# Mutating a minibinder against an Enterobacter EAL domain protein

The target was an EAL domain-containing protein from the Enterobacter cloacae complex, possibly a single domain of it.

Target sequence: MSKAEQRHLHATLVRLKEAGWQIWLDDLTRELAEAFARLALPLDGVKIDRSALRERAPLAPFVQEVRAGIAQSILIEGIENSRDLARARTSGAQSGQGFLWPESRTDARVTL

Starting binder: MFESESSEPELAPNRIIIIMNKDRVEIIVTNPPNGKTMRFEYEPDDEDEEDEEDEEEELLKKFLELLEKVLPYLFKNLLP

Every structure and outcome here was predicted by computer, and none was measured in the lab.

## Step 1: Ile18→Leu

Ile18, on the binder's first strand, made backbone hydrogen bonds with target Trp24 and Asp26 and rested against Leu25. The mutation was expected to enhance affinity and was carried forward. Leucine kept these contacts and added target Ile23, perhaps because its branch lies farther from the backbone. Elsewhere, binder Met20 reached target Leu32 and binder Asn21 bonded to target Asp27, though some helix contacts were lost.

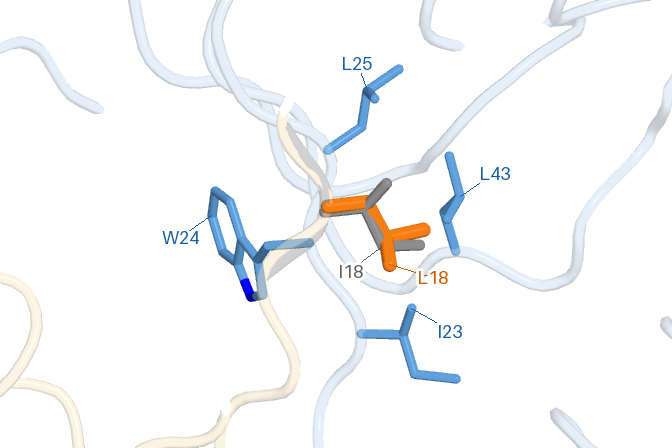
Ile18→Leu beside target Ile23, Trp24, Leu25 and Leu43, with the old side chain gray, the new one orange and target residues blue. Throughout, dashed lines are the polar contacts of just the one model drawn; the text follows the consensus of the predictions, so the two can differ.

## Step 2: Ile17→Tyr/Phe63→Tyr

In the parent, strand residue Ile17 touched target Asp26, and helix residue Phe63 lay against target Phe36 and Leu41. This variant was a poorer predicted binder and was dropped. Tyr17 reached target Trp24 and Lys47, but Tyr63 held no stable contact. Its hydroxyl may have suited the nonpolar patch badly, although neither mutation was tested alone.

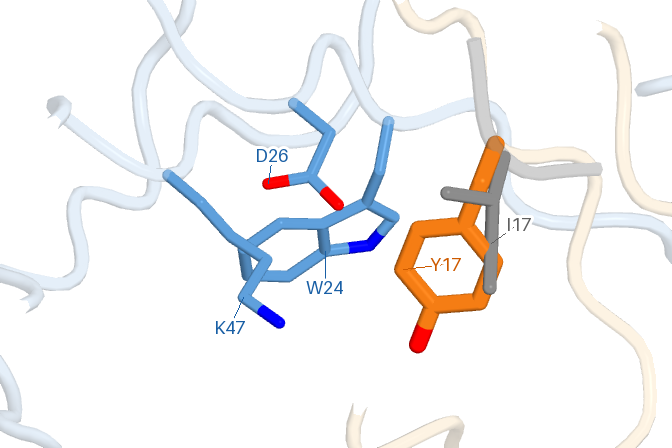
Ile17→Tyr with target Trp24, Asp26 and Lys47.

## Step 3: Asn14→Val/Leu71→Trp

Binder loop residue Asn14 touched target Trp21 and paired with the backbone of Gln22, while Leu71 on the binder helix met target Leu9, Thr12 and Leu13. The pair was predicted to be strongly deleterious, so the parent stayed. The variant could not be placed reliably on the target. Tryptophan may have been too bulky between the helices, but valine could also have disturbed the loop.

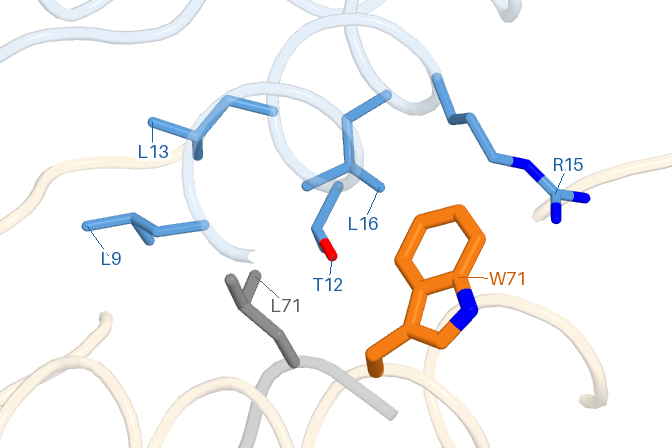
Leu71→Trp with target Leu9, Thr12, Leu13, Arg15 and Leu16.

## Step 4: Glu56→Trp/Leu78→Val

On the binder helix, Glu56 touched target Glu31 and Leu32, and Leu78 contacted target Leu16 and Trp21. Computed to be unfavorable, these mutations were discarded. Trp56 covered target Leu32, Ala35 and Phe36, but the shorter Val78 lost its hold, and binder Phe63 left target Phe36. The new contacts apparently did not repay the losses.

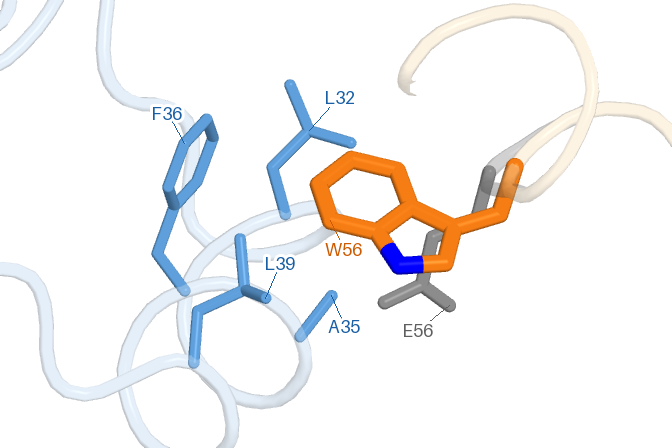
Glu56→Trp near target Leu32, Ala35, Phe36 and Leu39, with the parent overlaid on the new pose.

## Step 5: Ile17→Leu

Binder Ile17 lay against target Asp26. Leucine there was predicted to be neutral and was not adopted. It kept that contact and added target Trp24, suggesting that extra packing on this face of the strand mattered little.

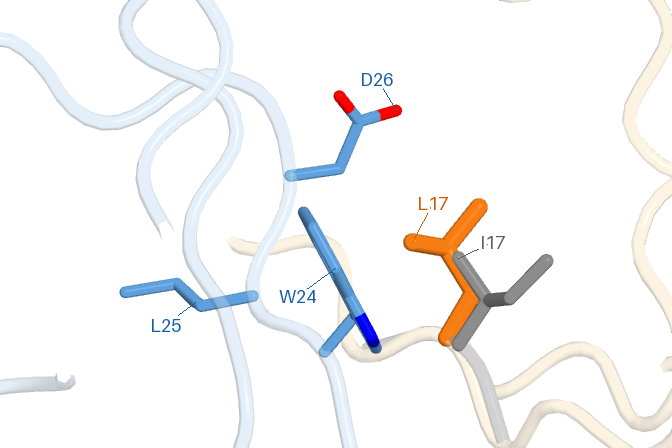
Ile17→Leu with target Trp24, Leu25 and Asp26.

## Step 6: Asn21→Leu

Asn21, on the binder's first strand, hydrogen-bonded to target Asp27. Replacing it was expected to reduce affinity, and asparagine stayed. Leucine only grazed the aspartate, and its inability to hydrogen-bond through its side chain was the likely cost.

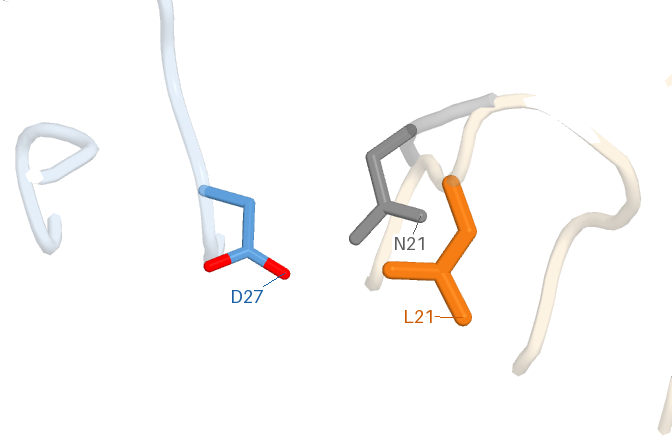
Asn21→Leu beside target Asp27.

## Step 7: Ser6→Gly/Leu74→Arg

Binder loop residue Ser6 brushed target Gln97, and binder helix residue Leu74 lightly touched target Leu16. The result was a far poorer predicted binder and was set aside. No dependable binding arrangement emerged. A charge near nonpolar target residues or a floppier loop could have been responsible, but such faint contacts left the cause unclear.

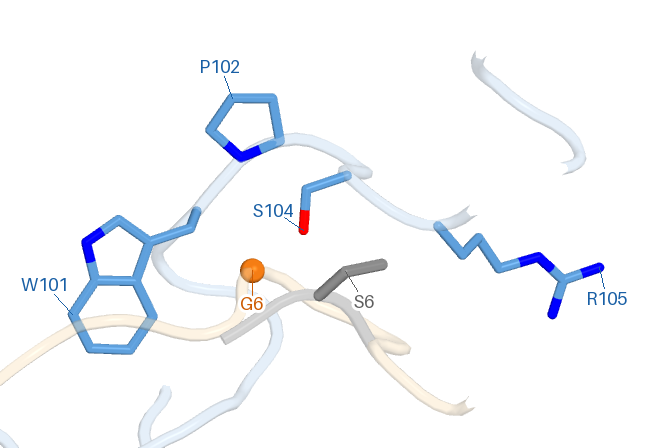
Ser6→Gly with target Trp101, Pro102, Ser104 and Arg105.

## Step 8: Ile16→Leu/Leu79→Val

Binder strand residue Ile16 sat among target Leu16, Trp21 and Ile23, with backbone bonds to Gln22 and Trp24. Leu79, in the binder's tail, also touched target Leu16. The pair was computed to be favorable and became the parent.

Binder Leu16 kept all but the Trp21 contact, while binder Val79 and Leu74 now both met that tryptophan. This hydrophobic cluster probably fitted together better, though neither mutation could be credited alone.

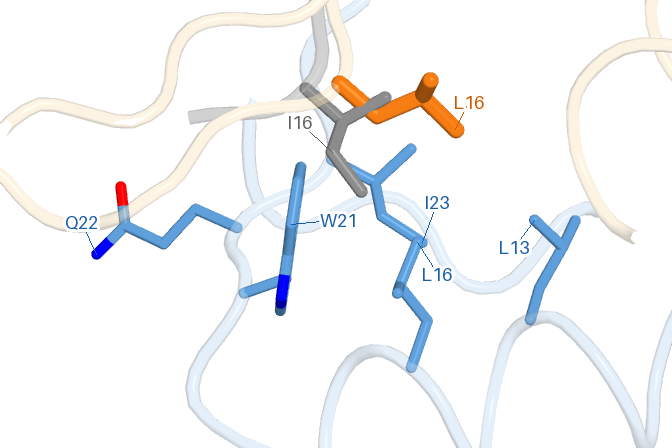
Binder Ile16→Leu with target Leu13, Leu16, Trp21, Gln22 and Ile23.

## Step 9: Leu59→Arg

Leu59, on the binder helix, had no consistent target contact. The mutation was expected to reduce affinity sharply and was rejected. Arginine made no lasting contact either, yet binder Leu16 and Leu74 both lost target Leu16. The effect was presumably indirect, perhaps through a charge disrupting the binder's own packing.

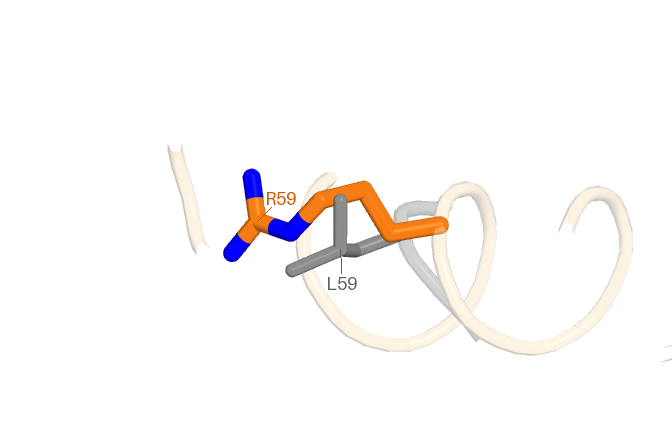
Leu59→Arg, with no target residue close enough to draw.

## Step 10: Glu56→Phe/Val79→Tyr

Binder Glu56 touched target Leu32 and formed a salt bridge with Arg38, while binder Val79 rested on target Trp21. The prediction was deleterious, leaving the parent in place. The binder shifted, with Phe56 against target Leu32, Ala35, Phe36 and Leu39 and Tyr79 disengaged. As in step 4, binder Phe63 lost target Phe36, so an aromatic residue at 56 may have competed for that surface.

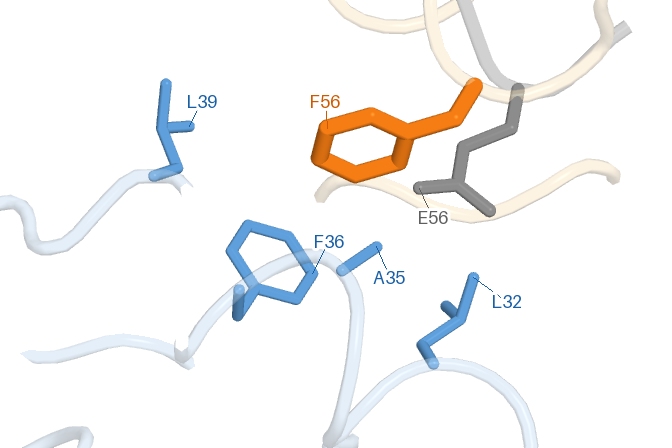
Glu56→Phe near target Leu32, Ala35, Phe36 and Leu39, with the parent overlaid on the new pose.

## Step 11: Leu74→Phe/Val79→Ser

Both binder residues contacted target Trp21, and Leu74 also met target Leu16. This combination was computed to be highly unfavorable and was not kept. Its placement on the target was uncertain. Crowding at 74, lost hydrophobic surface at 79, or both may have broken up the cluster.

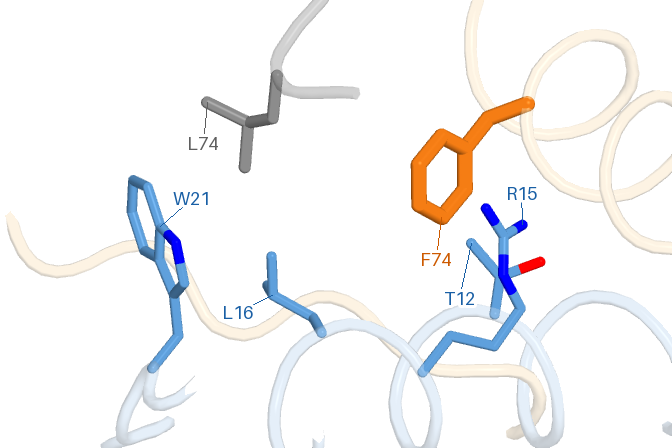
Leu74→Phe, overlaid on the parent's pose, with target Thr12, Arg15, Leu16 and Trp21.

## Step 12: Ile19→Met/Met20→Ser

On the binder's first strand, Ile19 skimmed target Asp26 and Asp27, and Met20 pressed against target Leu32 and Phe36. Predicted binding was much poorer, so the parent was retained. Met19 settled against both aspartates, but Ser20 left the hydrophobic patch, and contacts with target Leu16 were also lost. Removing the nonpolar side chain at 20 was a plausible but unisolated cause.

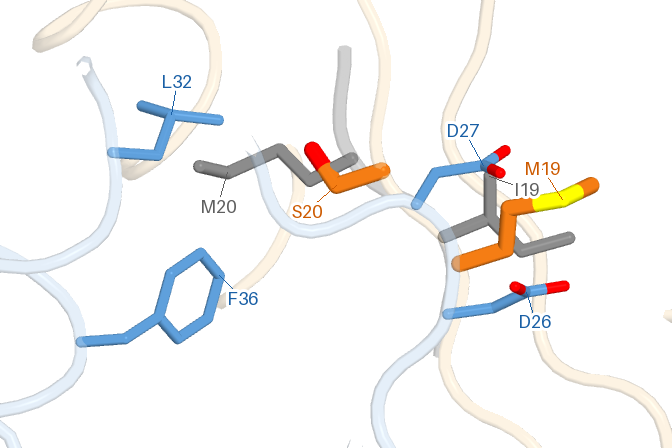
Ile19→Met/Met20→Ser with target Asp26, Asp27, Leu32 and Phe36.

## Step 13: Glu55→Arg

Binder helix residue Glu55 made no persistent target contact. Reversing its charge left predicted affinity about the same, and the parent stood. Arginine also stayed clear of the target, which probably explained the tolerance.

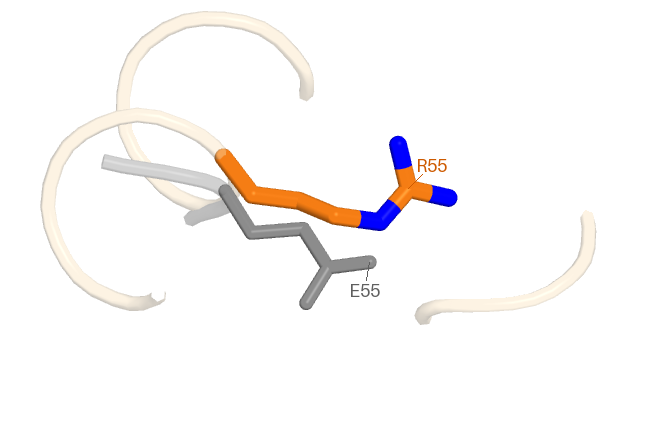
Glu55→Arg, with no target residue near enough to show.

## Step 14: Asn14→Ser/Met20→Val

Binder Asn14 still engaged target Trp21 and Gln22, and binder Met20 touched target Leu32 and Phe36. Predicted to be beneficial, both mutations passed into the parent. Ser14 preserved the loop's contacts, Val20 kept only target Phe36, and binder Leu67 gained target Leu13. Smaller side chains may have let the helix settle, with valine remaining nonpolar and well suited to a strand. Their separate contributions were unknown.

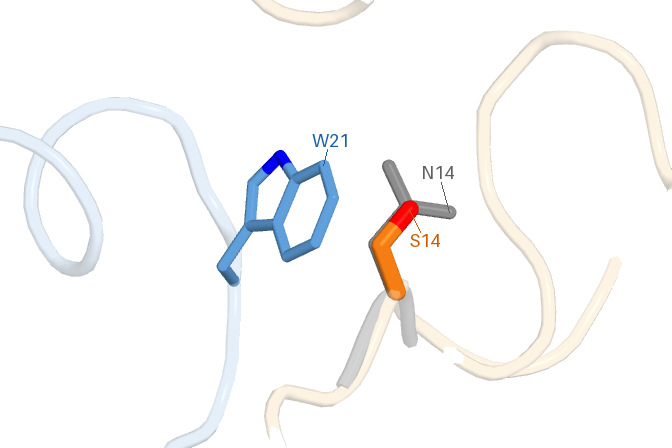
Asn14→Ser beside target Trp21.

## Step 15: Ser6→Lys/Leu78→Phe

Binder Ser6 now had no regular partner, while binder Leu78 leaned on target Trp21. The computed effect was neutral, and neither mutation was kept. Lys6 stayed free, Phe78 only brushed the tryptophan, and binder Val79 lost it. The contacts did not explain why these losses were tolerated.

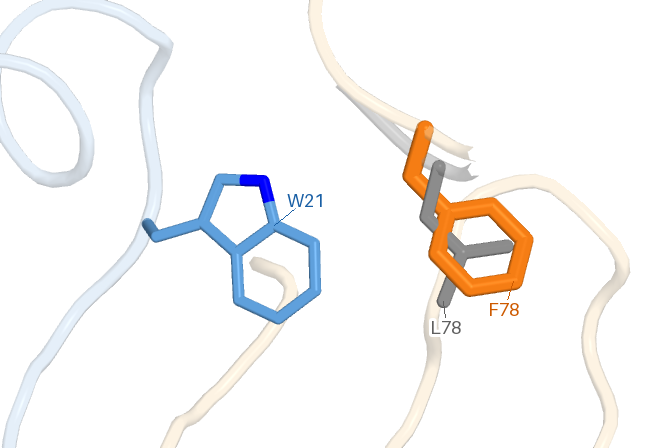
Leu78→Phe beside target Trp21.

## Step 16: Ile17→Ser

Binder Ile17 still rested on target Asp26. Serine gave a comparable predicted binder and was not carried forward. It scarcely reached target Trp24 and Asp26, suggesting, as step 5 did, that this side chain contributed little.

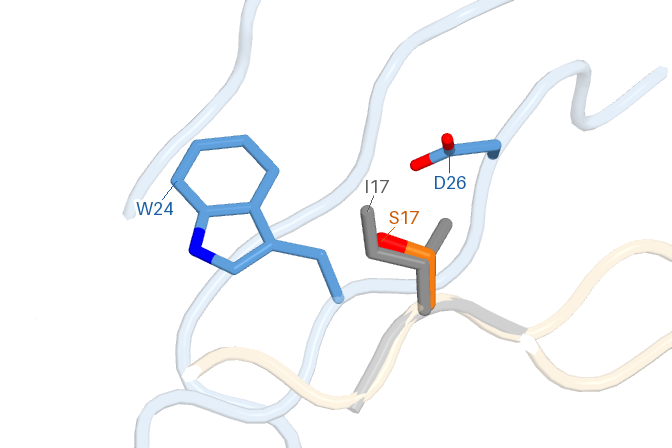
Ile17→Ser with target Trp24 and Asp26.

## Step 17: Arg15→Ile/Tyr73→Phe

Binder strand residue Arg15 lay against target Gln22 and Trp24, hydrogen-bonding to the former, while Tyr73 on the binder helix had no stable target contact. Affinity was expected to change little, and the parent remained. Ile15 kept the packing without the hydrogen bond, which therefore seemed dispensable, and Phe73 stayed off the interface.

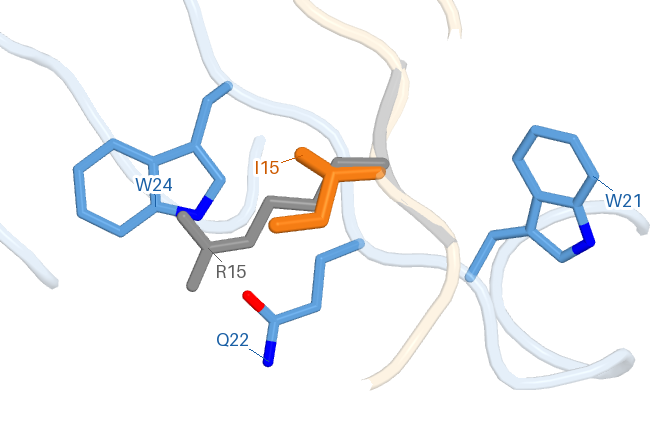
Binder Arg15→Ile with target Trp21, Gln22 and Trp24.

## The final design

The best design came from step 14 and carried Asn14→Ser/Ile16→Leu/Ile18→Leu/Met20→Val/Leu79→Val. It was a far better predicted binder than the start, with a confidently modelled interface.

Final binder: MFESESSEPELAPSRLILIVNKDRVEIIVTNPPNGKTMRFEYEPDDEDEEDEEDEEEELLKKFLELLEKVLPYLFKNLVP

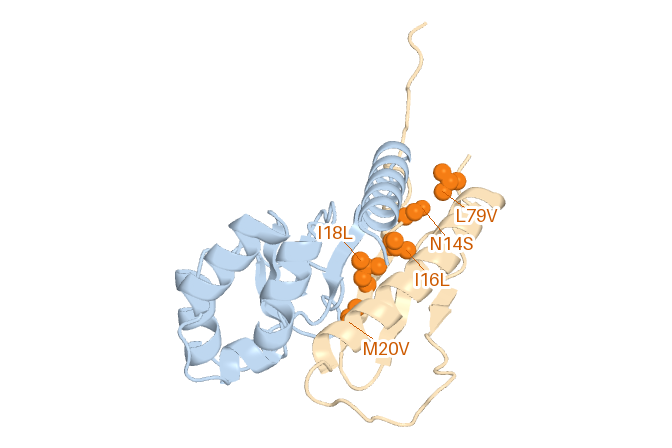
The final complex, with the target pale blue, the binder pale orange and the mutated side chains as orange spheres.

## What the predictions favored

The predictions favored a binder strand and adjoining loop paired with the backbone of target Gln22, Trp24 and Asp26. Leucine suited binder position 18, the only gain isolated, and probably 16. Binder position 20 appeared to need a nonpolar side chain for target Phe36, and 21 a hydrogen-bond donor near target Asp27.

They also favored a hydrophobic helix face, with binder Phe63 on target Phe36 and Leu41, and binder Leu67, Leu71 and Phe75 along the target helix from Leu9 to Leu16. Aliphatic residues at binder positions 74, 78 and 79 surrounded target Trp21. Binder positions 15, 17, 55 and 73 tolerated some variation, and 78 accepted phenylalanine.

The clearest binder changes to avoid were arginine at 59 and leucine at 21. Evidence from paired mutations alone also argued against aromatics at 56, serine at 20, tyrosine at 63, tryptophan at 71, and arginine or phenylalanine at 74.